The target is a bacterial ester cyclase.

Target sequence: MSKEEDNKAVVVRWFTEFWGKEVNLAVIDEIAAPDMLLQYSLHEPRRGRENIKAFMTDFRAAFPDLNFWGTADLIAEGDYVVGQWEGGGTHTGPAFDDFLLGGLPAATGRKMRFTGKTVLKVVDGMIVEENGLDDGLTAMMQLGLIDKA

Starting minibinder sequence: DDDDFLKEFLEELLELTELERALMRRLRRYSSRDGGDDDDAENRRFIIELLKKIIYKQQELQRKLIEYLRRKRR

A model of the two together, with the target as the first chain:
């Protein structure tokens, strides 16, 4: 398989096991680089395996049904893989204060569903960077953290 | 005033989103089914570099908007 096909396979595992509905966080130790950068606009950037694991643990505790899935085939060139996704979840867990805009009190029952595009850098079978754009303002309105226009 | 600033900010975010969608459509056009066209590979690389810049700009814009909204909530 080409480098690009190998890199797509790494990202498929990541989307399935880190971002997917039935999470397996052991994937972090297997395919996230030790100093991986995870960056989306709604949260503080996370660097390193332990910080990324803590982030996803907290996110899924607040949103136990959290799930994101691909909405188009991955595209790869060189070290980069480009994905397109949709997902979200329902806030049925504890208070959640990891959004930069503000916190949610426990179990609001509010649902978020939003979309995005992500560029991942893969080096030697390990994800070194994940930089995503999401329509996070949509999620914030759905969760009640900003007023709907 | 603040409402005009927010409107301009949201319009810029929309324009970047439309550009990103256009770049994604072009990137898909250069996806090789044969796996070996050097011109397609160069085009994909160029578009991915533009996408990276657009994603960084959109992330920065959203963070600025979040900071603005936090200040207004006081």
């Amino acid at each position: 398989m080409s480098k690009e096909e190998d890199n797509k396979a790494v990202v498929v595992r990541w989307f399935t096991e880190f971002w997917g509905k039935e999470v397996n966080l052991a994937v972090i130790d297997e395919i996230a680089a030790p100093d991986m950068l995870l960056q989306y606009s709604l949260h503080e950037p996370r660097r390193g395996r332990e910080n990324i694991k803590a982030f996803m643990t907290d996110f899924r505790a607040a949103f136990p049904d959290l799930n994101f899935w691909g909405t188009a085939d991955l595209i790869a060139e060189g070290d980069y893989v480009v994905g397109q996704w949709e997902g979200g979840g329902t806030h049925t867990g504890p208070a959640f204060d990891d959004f930069l805009l503000g916190g949610l009190p426990a179990a609001t029952g509010r649902k978020m569903r939003f979309t995005g595009k992500t560029v991942l850098k893969v080096v030697d079978g390990m994800i070194v960077e994940e930089n995503g754009l999401d329509d996070g303002l949509t999620a914030m309105m759905q969760l009640g953290l900003i007023d709907k226009a | 005033d603040d409402d005009d600033f927010l409107k301009e900010f949201l319009e810029e975010l929309l324009e970047l989103t439309e550009l990103e969608r256009a770049l994604m459509r072009r990137l898909r056009r250069y996806s090789s089914r044969d796996g070996g066209d050097d011109d397609d590979a160069e085009n994909r690389r160029f578009i991915i570099e533009l996408l990276k810049k657009i994603i960084y700009k959109q992330q920065e814009l959203q963070r600025k908007l979040i900071e603005y909204l936090r200040r207004k909530r006081r």

All structures and binding outcomes here are computed predictions, not measurements.

## Trial 1: M24L

M24, on the binder's first helix, rests against the target's V82 and K117. What's the likely effect of M24L?

Prediction: A large loss in binding. The variant has no reliable pose, so its contacts can't be read. Leucine is also hydrophobic, but it is shorter and branched, which suggests that this spot needs methionine's reach or flexibility.

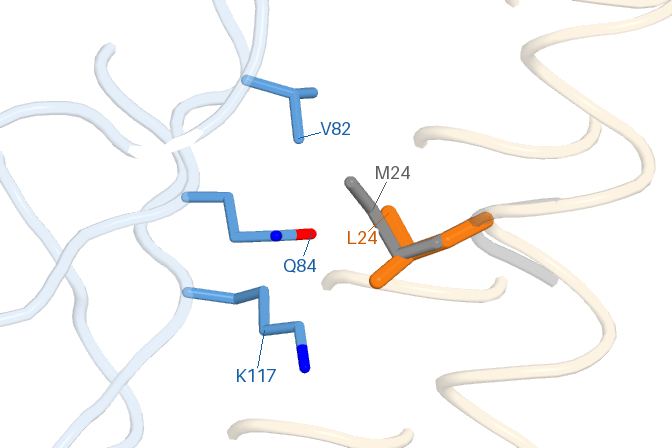
M24L laid onto the earlier pose, with the old side chain in gray, the new one in orange, and target residues V82, Q84 and K117 in blue. These views use one predicted model apiece and draw its polar contacts as dashes; the text goes by what most predictions agree on, which may be fewer bonds.

## Trial 2: Q59V

On the binder's second helix, Q59 lies against the target's Q39 and hydrogen-bonds to the backbone of Q39 and G132. Would Q59V tighten or loosen the grip on the target?

Prediction: Loosen it, by a lot. The binder can no longer be placed with confidence. Valine's side chain can't form hydrogen bonds, so the edit probably removes an anchor that the starting design relies on.

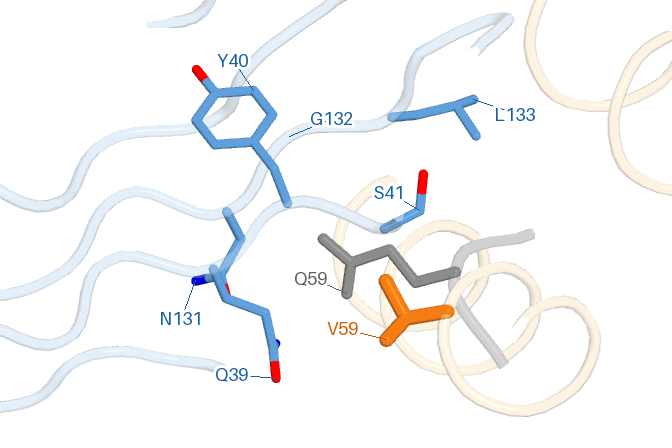
Q59V with nearby target residues, including Q39, S41 and G132.

## Trial 3: A41L

The binder's A41, on the second helix, only grazes the target's E77. Does A41L weaken binding?

Prediction: Yes, severely. No dependable pose emerges. A bulky hydrophobic group may be unwelcome beside a charged glutamate, but so faint a contact doesn't really explain the size of the loss.

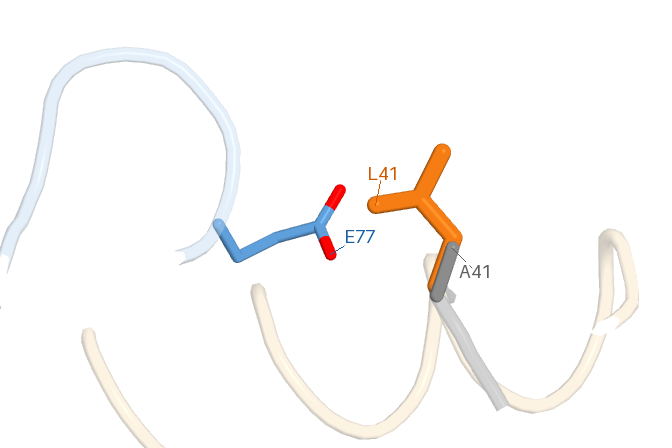
A41L laid onto the earlier pose, beside the target's E77.

## Trial 4: E20I/I55M

The binder's E20 packs against the target's K117 and forms a salt bridge with it, while the binder's I55 sits on target strand residues V119, N131, G132 and L133. What's the call on E20I/I55M: keep, cut or indifferent?

Prediction: Cut; binding gets much worse. The pose becomes uncertain. Isoleucine can't pair with lysine's charge, and methionine may fit the strands less snugly, but either edit could be responsible.

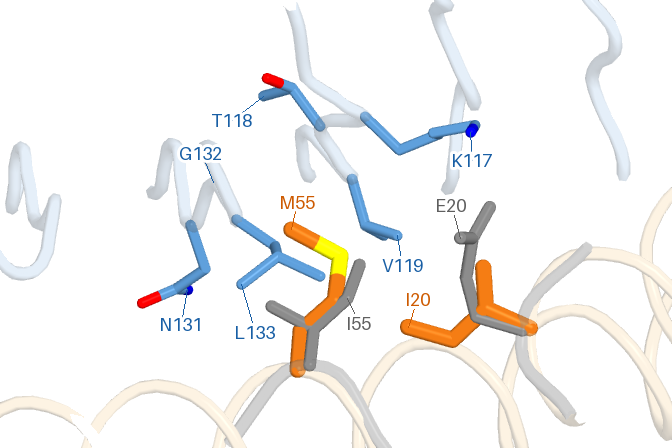
E20I/I55M laid onto the earlier pose, near target residues K117, V119, N131 and L133.

## Trial 5: L65Y

L65, toward the end of the binder's second helix, touches L137 on a target helix. Can L65Y be regarded as beneficial for engaging the target?

Prediction: Yes, it is beneficial. Y65 meets the same L137, so no new partner explains the gain, though the broad ring may cover that hydrophobic side chain more fully. L65Y is carried forward into the working design.

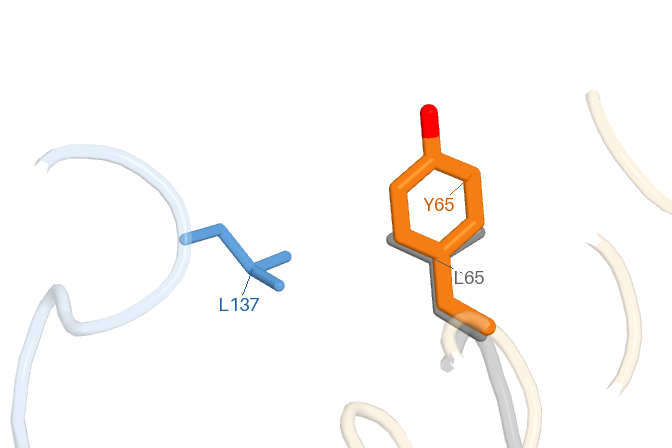
L65Y next to the target's L137.

## Trial 6: A41L/R63E

In the working design, A41 still brushes the target's E77, and the binder's R63 hydrogen-bonds to the backbone of the target's Y40. What is A41L/R63E likely to do?

Prediction: Cause a large loss in binding. The binder adopts a different pose, in which neither new residue keeps lasting contact with the target. Glutamate can't donate arginine's hydrogen bond, but A41L was already damaging alone, so R63E's share is unknown.

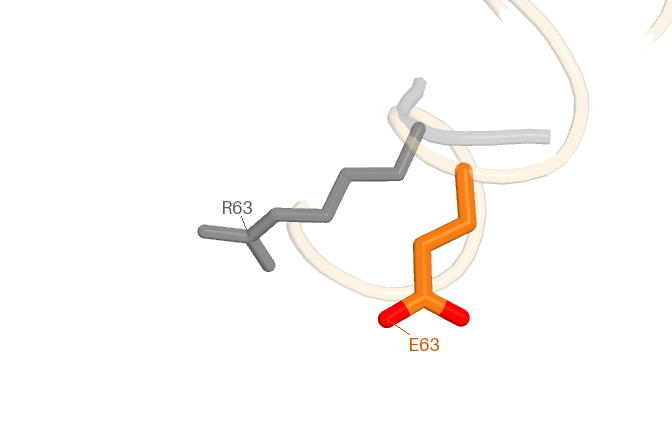
R63E with the old binder laid onto the new pose and no target residue close enough to draw.

## Trial 7: A41N/K52Y

The binder's K52 hydrogen-bonds to the target's Y80 and lies along Y80 and V119. The binder's A41 has only its glancing contact with the target's E77. Would A41N/K52Y tighten or loosen the grip?

Prediction: Loosen it greatly. N41 still hardly reaches E77. Y52 leaves Y80, settling on the target's V119 and N131 and hydrogen-bonding to E129. Elsewhere, the binder's R28 trades a hydrogen bond to the target's Q84 for one to the D73 backbone, and gains contact with I75. Losing Y80 is a plausible cause, though the edits aren't separated.

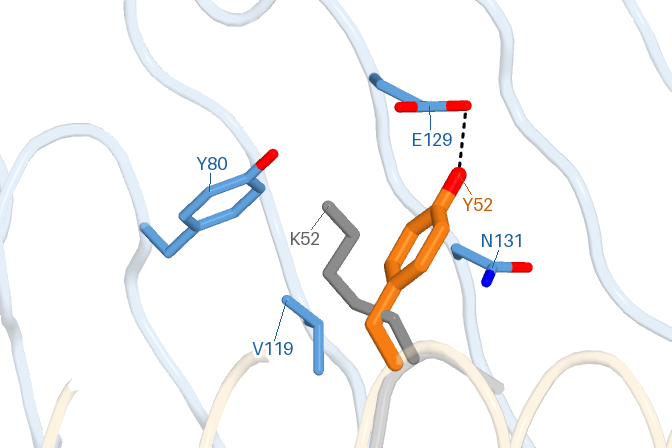
K52Y among target residues Y80, V119, E129 and N131.

## Trial 8: I66L

I66, on the binder's second helix, nestles against L100 and L101 in a target loop. Does I66L weaken binding?

Prediction: Yes, it does. L66 touches the same leucines, but the binder's R63 loses its hydrogen bond to the target's Y40 backbone. Moving the side chain's branch point may shift how this end of the helix sits.

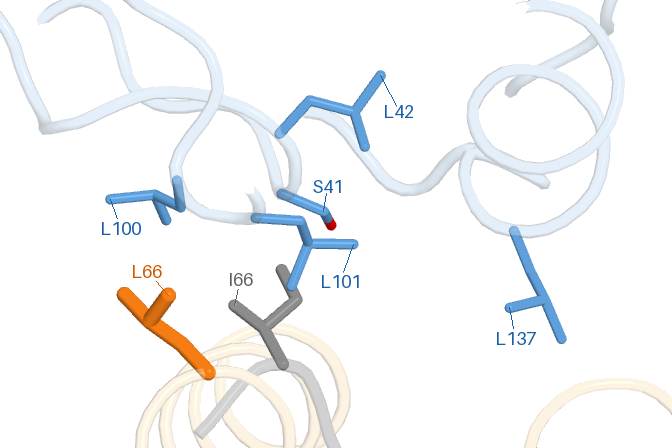
I66L with target residues S41, L42, L100, L101 and L137.

## Trial 9: I66R

The working design retains I66 against the target's L100 and L101. Is I66R one to keep, one to cut, or a matter of indifference?

Prediction: Cut; binding worsens sharply. The variant finds no convincing pose, probably because a charged side chain is costly to bury against leucines. Together with I66L, this suggests that both shape and hydrophobicity matter here.

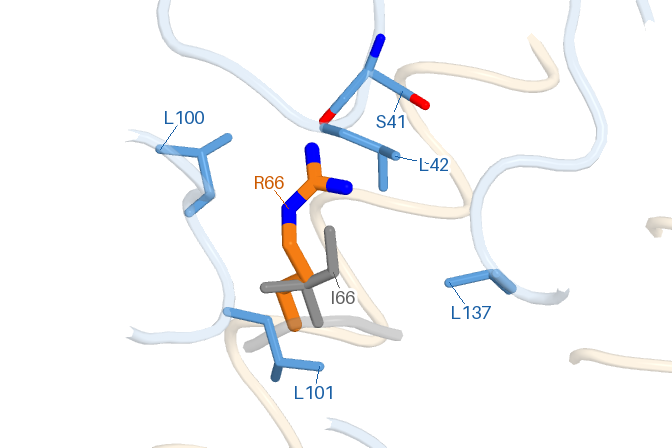
I66R laid onto the earlier pose, near target residues including L100 and L101.

## Trial 10: L10Y/Q62W

L10, on the binder's first helix, has no consistent contact with the target. Q62, on the second, touches the target's S41 and L137 and hydrogen-bonds to S41 and the D134 backbone. Can L10Y/Q62W be counted as a benefit?

Prediction: Yes, binding improves. W62 spreads across the target's S41, L42, L101, G136, L137 and I146, and Y10 reaches L137. The binder's L13, R28 and I54 also gain packing against the target's L137, I75 and L133, respectively.

Q62's hydrogen bonds are gone, as are those from the binder's Q59 to the target's Q39 and G132. Burying more hydrophobic surface seems to outweigh them, although neither edit can be credited alone. Both join L65Y in the working design.

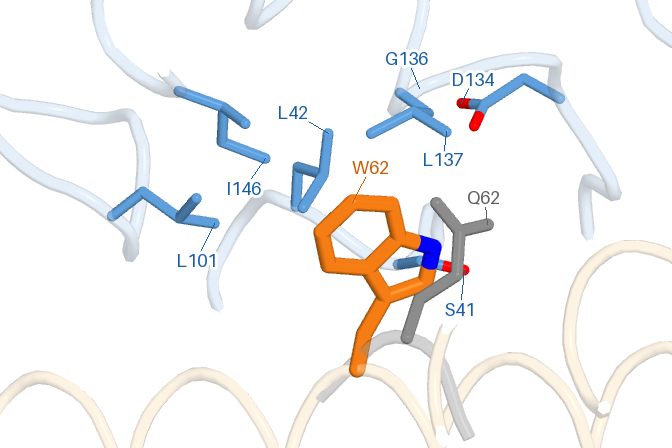
Q62W among target residues S41, L42, L101, D134, G136, L137 and I146.

## Trial 11: I55Y/R73Q

The binder's I55 covers the target's V119, N131, G132 and L133, while R73, near the binder's C-terminus, just skims the target's L101. What's the likely effect of I55Y/R73Q?

Prediction: A steep loss in binding. Y55 keeps V119 and L133 but exchanges N131 and G132 for the target's K117 and T118. Q73 makes no stable contact, and the binder's Q58 loses its hydrogen bond to the target's S41. Tyrosine may be too large to lie close to the strands, though R73Q could contribute.

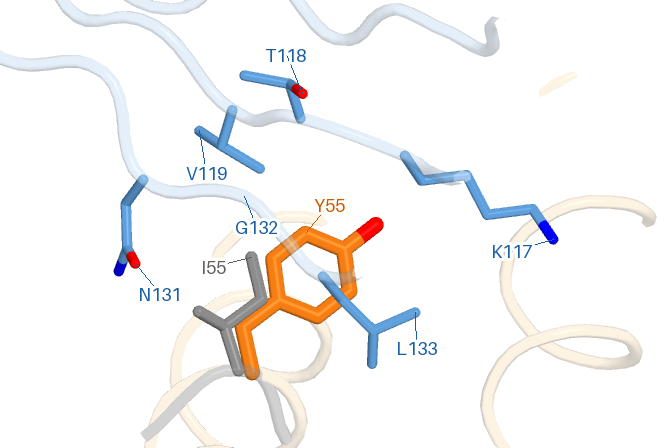
I55Y with target residues K117, T118, V119, N131, G132 and L133.

## Trial 12: R28G/S31E

R28, on the binder's first helix, hydrogen-bonds to the target's D73 backbone and leans on I75. S31, in the binder's loop, also touches I75. Would R28G/S31E tighten or loosen the hold?

Prediction: Loosen it substantially. G28 scarcely meets I75, and E31 only brushes the target's K8 and I75. The binder's M24 and Q59 pick up the target's Q84 and Q39, respectively, while its Q58 loses the hydrogen bond to the target's S41. Glycine removes arginine's bond and may destabilize the helix, but S31E may share the blame.

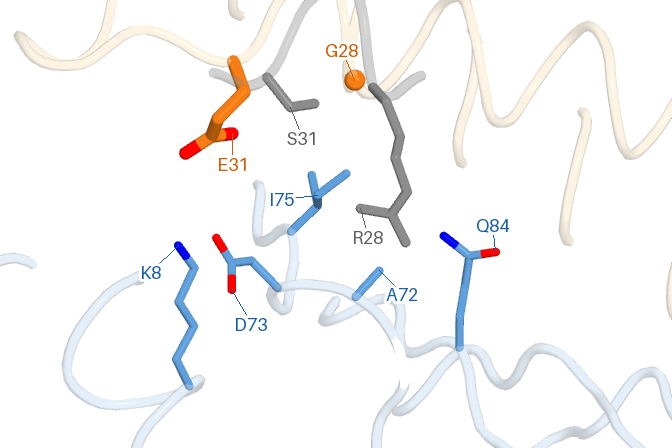
R28G/S31E near target residues K8, A72, D73, I75 and Q84.

## Trial 13: E20D/W62F

The binder's E20 now lies against the target's K117 and L133, keeping its salt bridge to K117. The binder's W62 spans the target's S41, L42, L101, G136, L137 and I146. Does E20D/W62F weaken binding?

Prediction: Yes, it does. D20 preserves glutamate's contacts, salt bridge included. F62 holds S41, L42 and L137 but loses L101, G136 and I146, while the binder's F9 gains contact with L137. The smaller ring probably underfills the site, though a cost from the shorter aspartate can't be excluded.

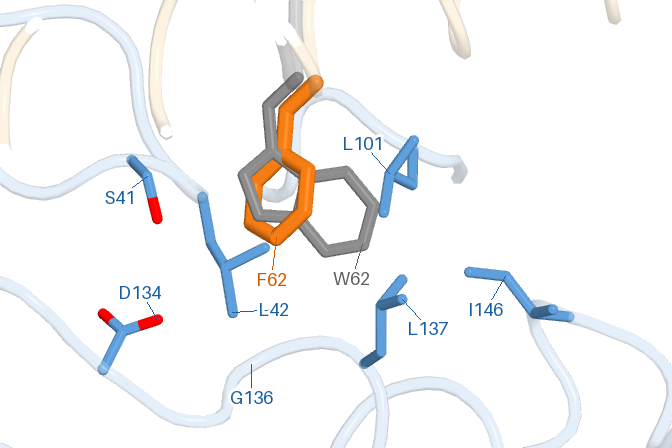
W62F among target residues including S41, L42, L101, G136, L137 and I146.

## Trial 14: I48M/I66M

On the binder's second helix, I48 presses against the target's Y80 and V82, and I66 against the target's L100 and L101. What's the verdict on I48M/I66M: keep, cut or indifferent?

Prediction: Cut; binding is far worse. There is no trustworthy pose to inspect. Both positions stay hydrophobic, so isoleucine's compact, less flexible shape may be what counts at one or both.

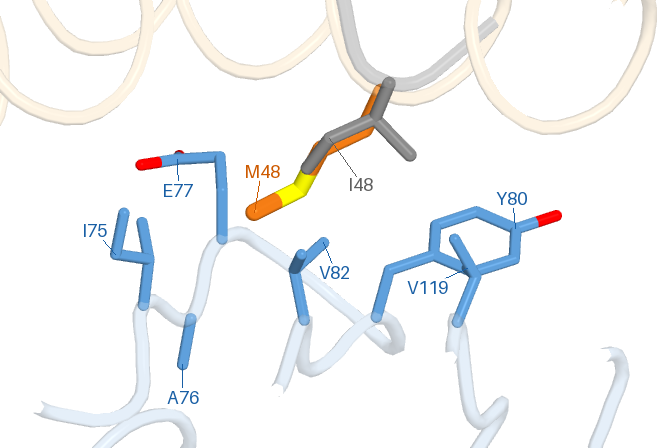
I48M with target residues including I75, E77, Y80 and V82.

## Trial 15: R28I

The binder's R28 both packs against the target's I75 and hydrogen-bonds to the D73 backbone. Can R28I be regarded as helpful for engaging the target?

Prediction: No, it is highly detrimental. I28 keeps the I75 contact but can't bond to D73. The binder's M24 gains contact with the target's Q84, and the binder's Q58 loses its hydrogen bond to the target's S41. As with the glycine variant, the result suggests that arginine's long reach and polar tip matter.

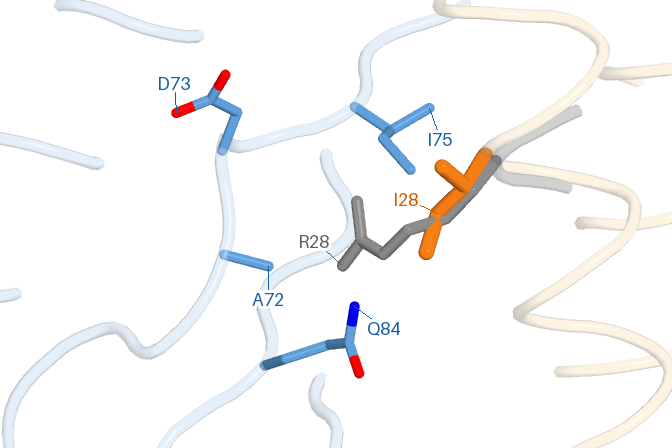
R28I beside target residues A72, D73, I75 and Q84.

## Trial 16: L27K/Y65F

L27, on the binder's first helix, sits on the target's I75 and V82. The binder's Y65 now rests against the target's L101 and I146. What's the likely result of L27K/Y65F?

Prediction: A large loss in binding. K27 leaves the hydrophobic patch and hydrogen-bonds to the target's Q84, while F65 has no persistent contact. The binder's Y10 and L13 come off the target's L137, and its E20 stops packing against the target's K117. New contacts form from the binder's L23 to K117, and from its R44 to the target's I75 and A76 backbone.

A charge on the hydrophobic patch may drive this rearrangement, but the missing tyrosine hydroxyl could also play a part.

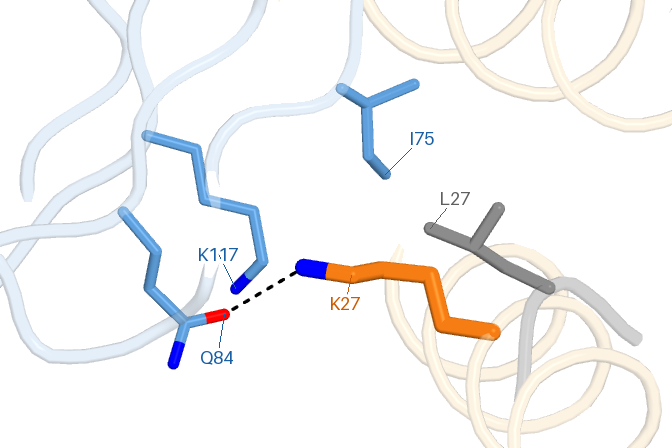
L27K with the old binder laid onto the new pose, near target residues I75, Q84 and K117.

## The final design

The best design carries L10Y/Q62W/L65Y. It is predicted to bind far better than the starting design, and its interface is modelled with confidence.

Final sequence: DDDDFLKEFYEELLELTELERALMRRLRRYSSRDGGDDDDAENRRFIIELLKKIIYKQQELWRKYIEYLRRKRR

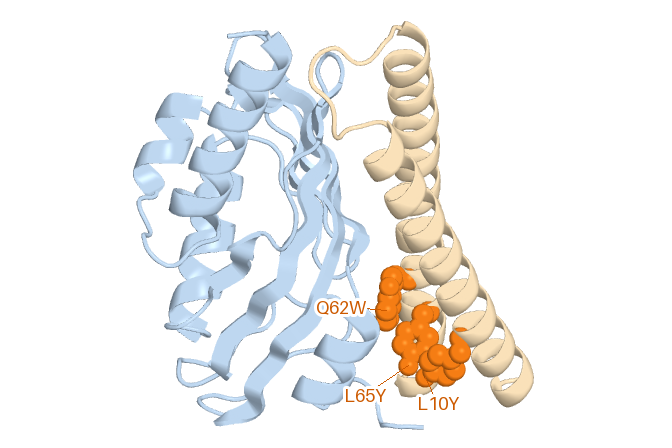
The whole final complex, with the target in pale blue, the binder in pale orange, and the L10Y/Q62W/L65Y side chains as orange spheres.

## What this target wants

The predictions favor large aromatic side chains on the hydrophobic surface around the target's L42, L101, L137 and I146: tryptophan at binder position 62 and tyrosine at 10 and 65. Only L65Y was tested alone. Next door, the target's L100 and L101 favor isoleucine at binder position 66.

Along the target's strands, from I75 and V82 to V119 and L133, the predictions favor keeping the binder's hydrophobic M24, L27, I48 and I55, although the last three were only changed in paired edits. Polar contacts border this core. The binder's R28 bonds to the target's D73 backbone, with E20 to the target's K117, K52 to its Y80, and Q58 to its S41 and D134 backbone. The binder's R44 and R45, never edited, form salt bridges with the target's E77.

The predictions argue against putting charges on the hydrophobic patches, adding bulk at binder position 41 and probably 55, and replacing hydrogen-bonding side chains with smaller nonpolar ones. Even conservative swaps deserve caution: M24L and I66L preserve hydrophobicity, yet both are predicted to weaken binding.